Client: The target is a TusA family sulfurtransferase from a Nitrospinota bacterium.

Target sequence: MVGQTPATIADKFIDISNEVCPMSFVLTKLAIEELADGQVLELVCGAGDPVRNISIQLKDEGHTIINVKREGEKHFRLQIRKNN

Starting antibody Fv, numbered sequentially along each chain: VH: EVQLVQSGAEVKKPGASVKVSCKASGFIFTDYGMHWVRQRPGQGLEWIGWINTRSGNTMFDPKFQGKARITVDASISTAYLELSRLRSDDTAVYYCSRQRLLYWGQGTLVTVSS VL: AVVMTQTPLSLPVTLGQPASISCKSSQSLVDDDGNIYLNWFQQRPGQSPKRLIYLLSKRDSGVPDRFSGSGSGTDFTLKISRVEAEDLGVYYCWQSLENQLTFGQGTKLEIK

Consultant: Every structure and outcome here is a computed prediction, not a measurement.

Client: The first round is VL Y37F. In CDR-L1, Tyr37 rests against target Gly38 and Arg81 and hydrogen-bonds to that arginine. Evaluate the effect on predicted affinity.

Consultant: Predicted affinity increases, so Phe37 is carried forward. The ring still meets target Arg81, while VL Asp33 gains a hydrogen bond to target Thr64 and VH Arg100 no longer sits near Arg81's like charge. Those shifts may outweigh the lost hydroxyl.

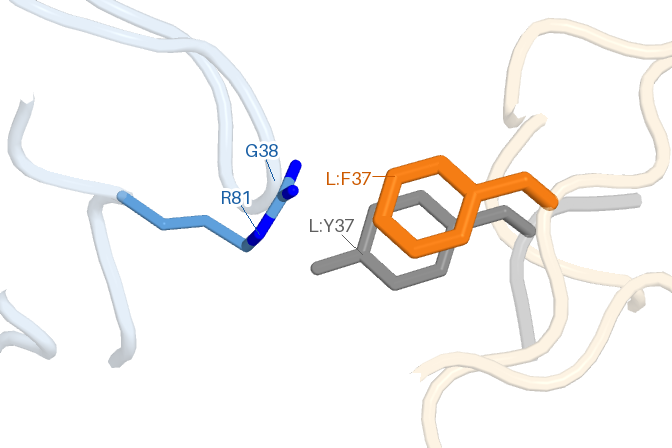
VL Y37F beside target Gly38 and Arg81, with the old side chain gray, the new one orange and target residues blue. Here and below, any dashes link polar atoms that lie close in one sampled model; the description keeps to bonds found in a majority of the models.

Client: Next is VH R100E in CDR-H3. Arg100 forms a salt bridge and a backbone hydrogen bond with target Asp11, and bonds to the backbone of target Ile9. Is the predicted effect positive, negative or null?

Consultant: Strongly negative. No reliable bound arrangement emerges, probably because glutamate confronts Asp11 with another negative charge.

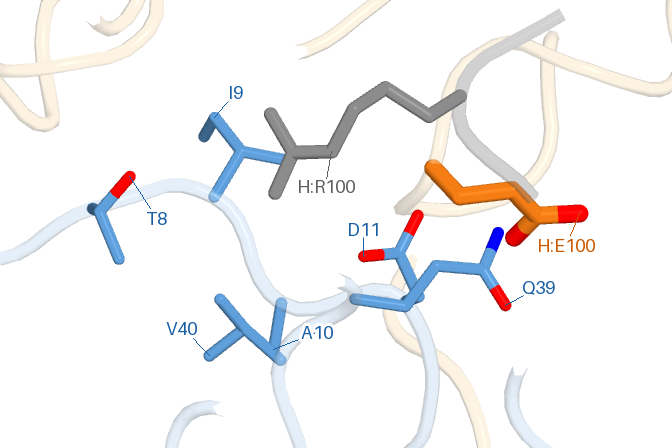
VH R100E with target Ile9, Asp11 and Gln39.

Client: Does VH R100I/VL N35D strengthen modelled binding? Arg100 pairs with target Asp11, while Asn35 in CDR-L1 only grazes target Arg81 and Asn83.

Consultant: No, modelled binding gets weaker. Ile100 lies against Asp11 without the salt bridge or hydrogen bonds, and Asp35 just brushes Asn83. The lost polar contacts are the likely cause, though this round cannot separate the replacements.

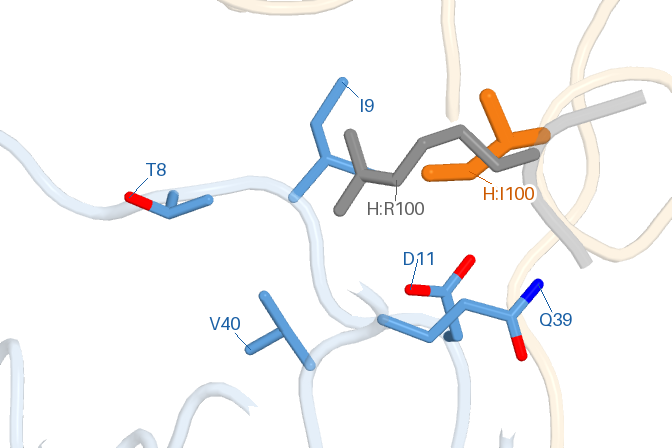
VH R100I with target Ile9, Asp11 and Gln39.

Client: Evaluate VH R100K/VL D31N. Arg100 engages target Ile9 and Asp11, and Asp31 in CDR-L1 has a salt bridge to target Arg81.

Consultant: Predicted affinity increases, and both replacements join Phe37 in the best design so far. Lysine preserves arginine's contacts, including the salt bridge. Asn31 hardly reaches Arg81, and VH His35 loses touch with Ile9. The contacts do not explain the gain, and neither replacement can be credited alone.

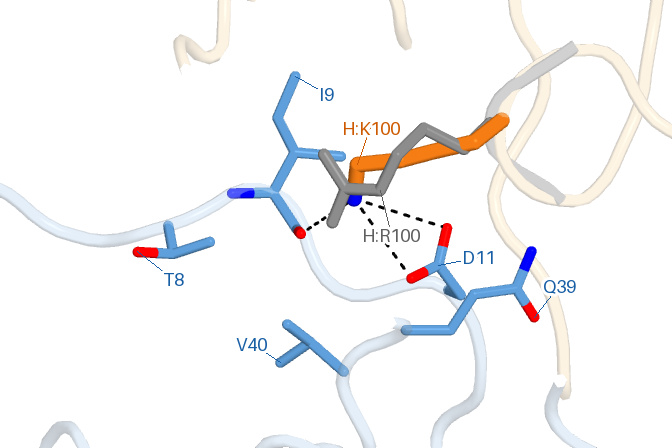
VH R100K with target Ile9, Asp11 and Gln39.

Client: Is the predicted effect of VH K100Q positive, negative or null? Lys100 now holds the salt bridge to target Asp11 and the bond to target Ile9's backbone.

Consultant: Negative. Glutamine hydrogen-bonds to Asp11 and the backbone of target Gly38, and touches target Gln39, but loses both contacts you mention. Neutral hydrogen bonds seem a poor substitute for a positive charge beside this aspartate.

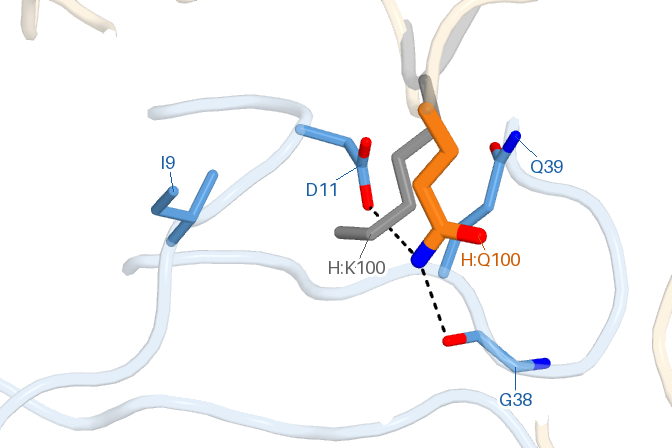
VH K100Q with target Asp11, Gly38 and Gln39.

Client: Does VL D32I strengthen predicted binding? Asp32 in CDR-L1 has no consistent contact with the target.

Consultant: No, predicted binding stays about the same, so Asp32 remains. Isoleucine finds no steady partner either, which presumably leaves its hydrophobic surface nothing to contribute.

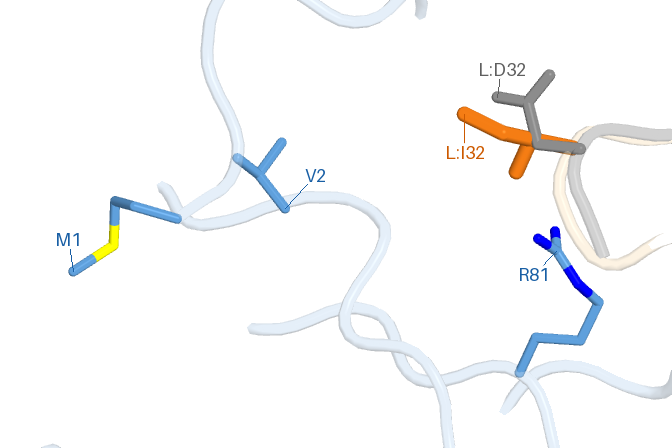
VL D32I with target Met1, Val2 and Arg81.

Client: Evaluate VL Y54F, where a framework tyrosine skims target Asp37.

Consultant: There is no discernible effect on computed affinity, and Tyr54 stays. Phenylalanine makes the same glancing contact, suggesting that the hydroxyl does little for this interface.

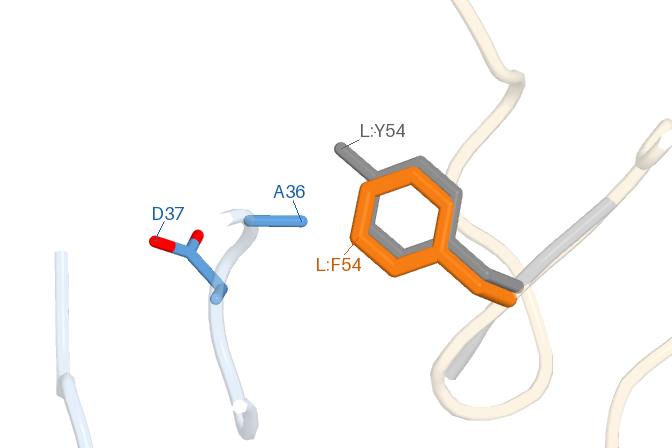
VL Y54F with target Ala36 and Asp37.

Client: Is the predicted effect of VL N35D alone positive, negative or null? Asn35 now just brushes target Asn83.

Consultant: Null, so it is not adopted. Aspartate touches Asn83 just as lightly. That points to VH R100I as the cause of the earlier pair's decline, although the surrounding design has since changed.

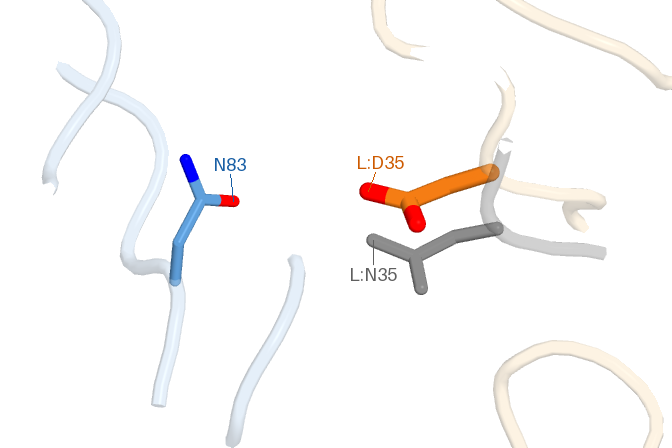
VL N35D with target Asn83.

Client: Does VL D33P/F37L strengthen modelled binding? In CDR-L1, Asp33 hydrogen-bonds to target Thr64, and Phe37 lies against target Gly38 and Arg81.

Consultant: No, modelled binding gets much weaker. Pro33 only grazes target Thr64, Arg81 and Asn83, and Leu37 has no stable contact. Proline cannot supply the side-chain hydrogen bond and may distort the loop, while leucine lacks the ring's reach. Either or both could be responsible.

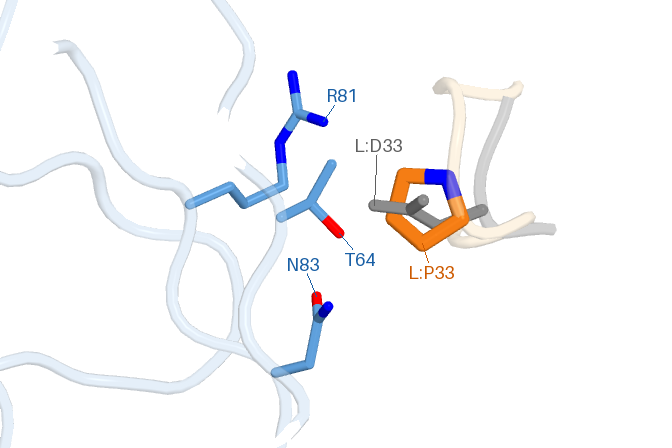
VL D33P with target Thr64, Arg81 and Asn83.

Client: Evaluate VH W47L. This framework tryptophan sits against target Ile9.

Consultant: Predicted affinity decreases. Leucine loses that contact, probably because it is too small to cover Ile9. This tryptophan also typically supports VH and VL pairing, so the cost may be partly structural.

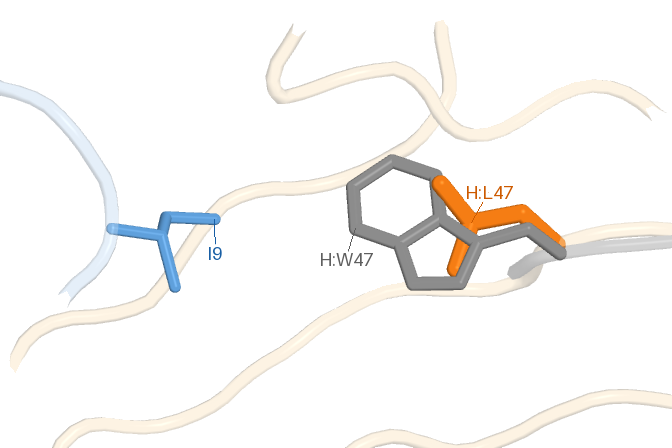
VH W47L with target Ile9.

Client: Is the predicted effect of VH R54Y positive, negative or null? Arg54 in CDR-H2 leans on target Phe13.

Consultant: Negative. Tyrosine leaves Phe13 and makes only slight contact with target Asp15. A flexible arginine can lie along an aromatic ring, and the stiffer tyrosine apparently cannot take the same position.

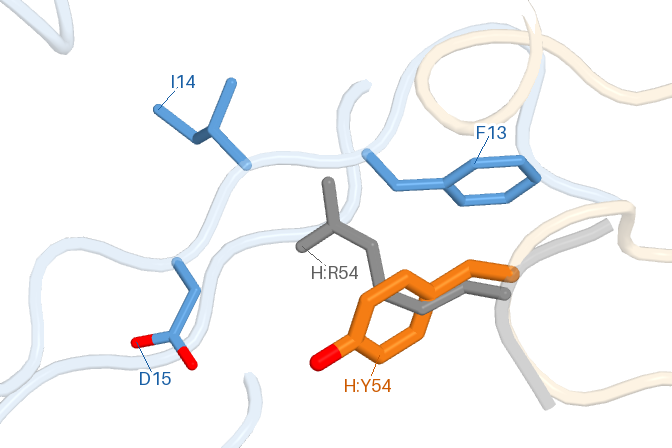
VH R54Y with target Phe13, Ile14 and Asp15.

Client: Does VL L55A strengthen predicted binding? Leu55 in CDR-L2 rests on target Asp37.

Consultant: No, predicted binding stays about the same, and Leu55 is kept. Alanine loses the contact, and others rearrange. For example, VH Arg98 gains a salt bridge to target Glu34 while VH Asp31 loses its bridge to target Lys12. The gains and losses may cancel.

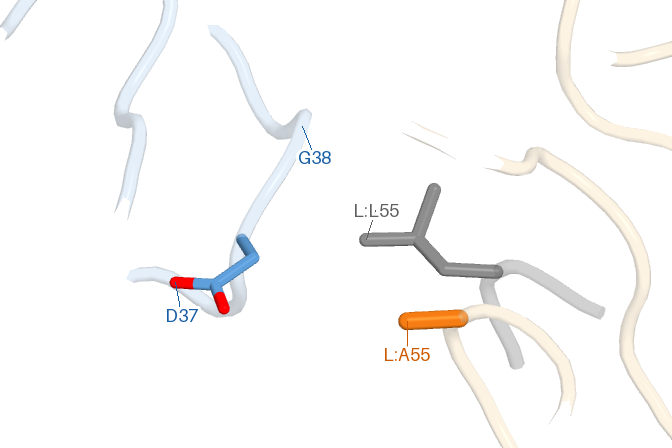
VL L55A with target Asp37 and Gly38.

Client: Evaluate VH T53V. Thr53 in CDR-H2 has only marginal contact with target Phe13.

Consultant: Computed affinity decreases. Valine's contact is equally marginal. VH Arg54 gains a hydrogen bond to Phe13's backbone, but VH Trp47 loses target Ile9. Removing the hydroxyl may shift the loop, though the local contacts offer no clear explanation.

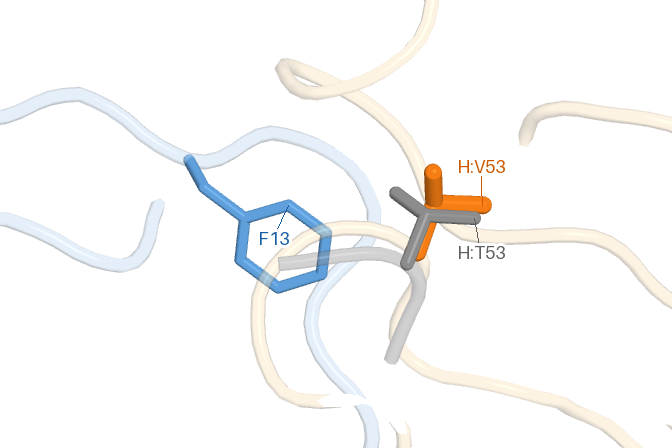
VH T53V with target Phe13.

Client: Is the predicted effect of VH N52F positive, negative or null? Asn52 in CDR-H2 nestles against target Phe13.

Consultant: Strongly negative. The complex has no dependable predicted arrangement, so new contacts cannot be assigned. Plausibly, a bulky ring crowds a space that suits the compact asparagine.

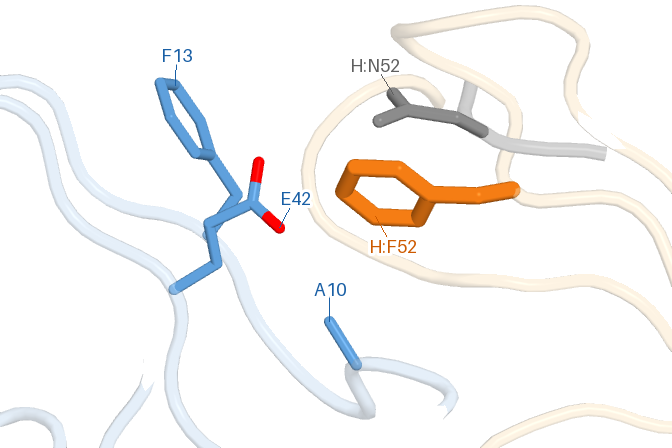
VH N52F with target Ala10, Phe13 and Glu42.

Client: Does VH K100Y strengthen modelled binding? Lys100 pairs with target Asp11 and bonds to target Ile9's backbone.

Consultant: No, modelled binding gets much weaker. Tyrosine still touches Asp11 and keeps the backbone hydrogen bond to it, but the salt bridge and the bond to Ile9 disappear. As with glutamine, the missing charge probably matters, and the rigid ring may fit poorly too.

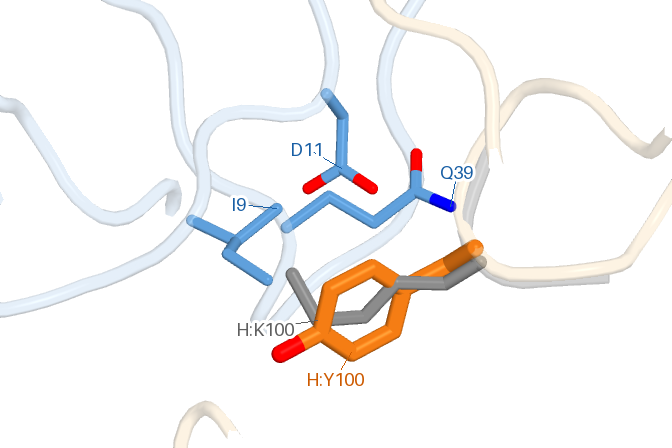
VH K100Y with target Ile9, Asp11 and Gln39.

Client: Evaluate VL D32W. Asp32 still has no regular partner on the target.

Consultant: Predicted affinity decreases. Tryptophan reaches target Thr64 and Ile66, while neighboring VL Asp33 trades its hydrogen bond to Thr64 for a salt bridge to target Arg81. Isoleucine was tolerated without making contact, so the larger ring may disturb the loop's fit by pressing into the target.

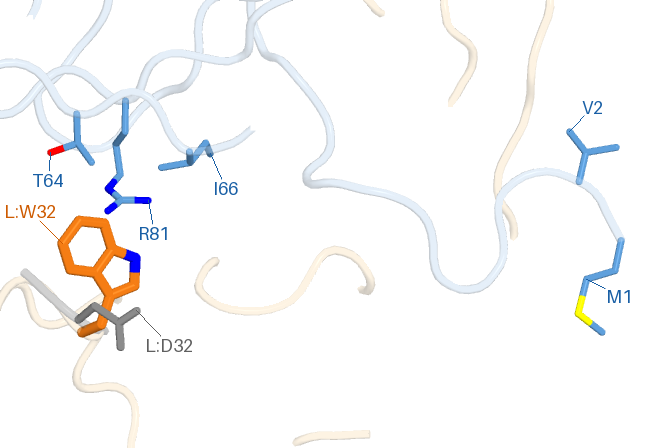
VL D32W with target Thr64, Ile66 and Arg81.

Client: Is the predicted effect of VH Y32W positive, negative or null? Tyr32 in CDR-H1 lies against target Lys12 and hydrogen-bonds to it and to target Glu34.

Consultant: Strongly positive, and Trp32 is kept. It gives up those hydrogen bonds but spreads across target Asp11, Lys12, Glu34 and Leu35. VH Gly33 gains a backbone-to-backbone hydrogen bond with Asp11, while VH Gln99 loses a backbone bond to target Gln39. The broader ring probably covers Leu35 and the carbon portions of the charged residues better, seating the loop more closely.

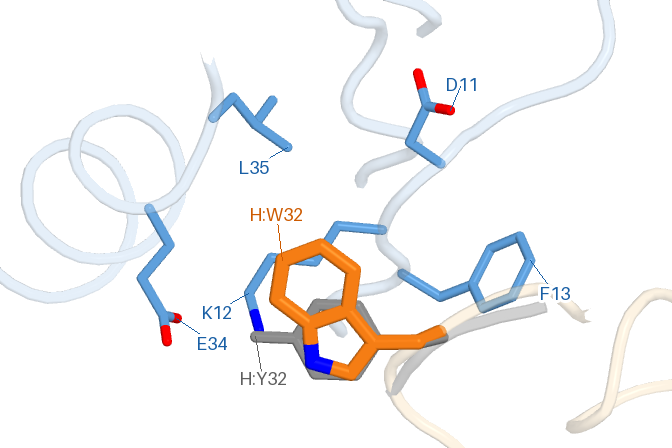
VH Y32W with target Asp11, Lys12, Glu34 and Leu35.

Client: Which design comes out best overall?

Consultant: The one with VH Y32W/R100K and VL D31N/Y37F. It is predicted to bind far better than the start, with a confidently modelled interface.

Final sequence: VH: EVQLVQSGAEVKKPGASVKVSCKASGFIFTDWGMHWVRQRPGQGLEWIGWINTRSGNTMFDPKFQGKARITVDASISTAYLELSRLRSDDTAVYYCSRQKLLYWGQGTLVTVSS VL: AVVMTQTPLSLPVTLGQPASISCKSSQSLVNDDGNIFLNWFQQRPGQSPKRLIYLLSKRDSGVPDRFSGSGSGTDFTLKISRVEAEDLGVYYCWQSLENQLTFGQGTKLEIK

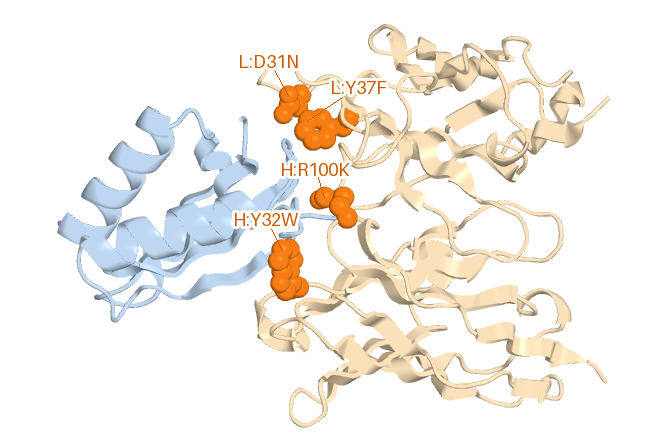
The whole final complex, with the target pale blue, the binder pale orange and side chains that differ from the start as orange spheres.

Client: What does this target want from a binder?

Consultant: The predictions favor a firm hold on the target's stretch from Ile9 to Phe13. Target Asp11 calls for a flexible, positive side chain at VH position 100, either lysine or arginine. Next to it, tryptophan at VH position 32 covers the patch around target Lys12, Glu34 and Leu35. VH Trp47 is preferred against target Ile9, and compact VH Asn52 and flexible VH Arg54 against target Phe13, with VH Thr53 between them.

In VL, the predictions favor phenylalanine at position 37 by target Gly38, and keeping Asp33 by target Thr64 and Arg81, although Asp33 was never replaced alone. The final model also has VH Trp50 on target Ile9 and Phe13, VH Asp31 paired with target Lys12, VH Gln99 on target Gln39, VL Lys58 paired with target Asp37, and VL Asn99 bonding to the backbone of target Ala7 and Ile9, all untested by replacement.

The predictions argue against neutral or acidic residues at VH position 100, the aromatic replacements tried at VH positions 52 and 54, tryptophan at VL position 32, and the VL D33P/F37L pair. The replacements at VL positions 35, 54 and 55 make little predicted difference on their own.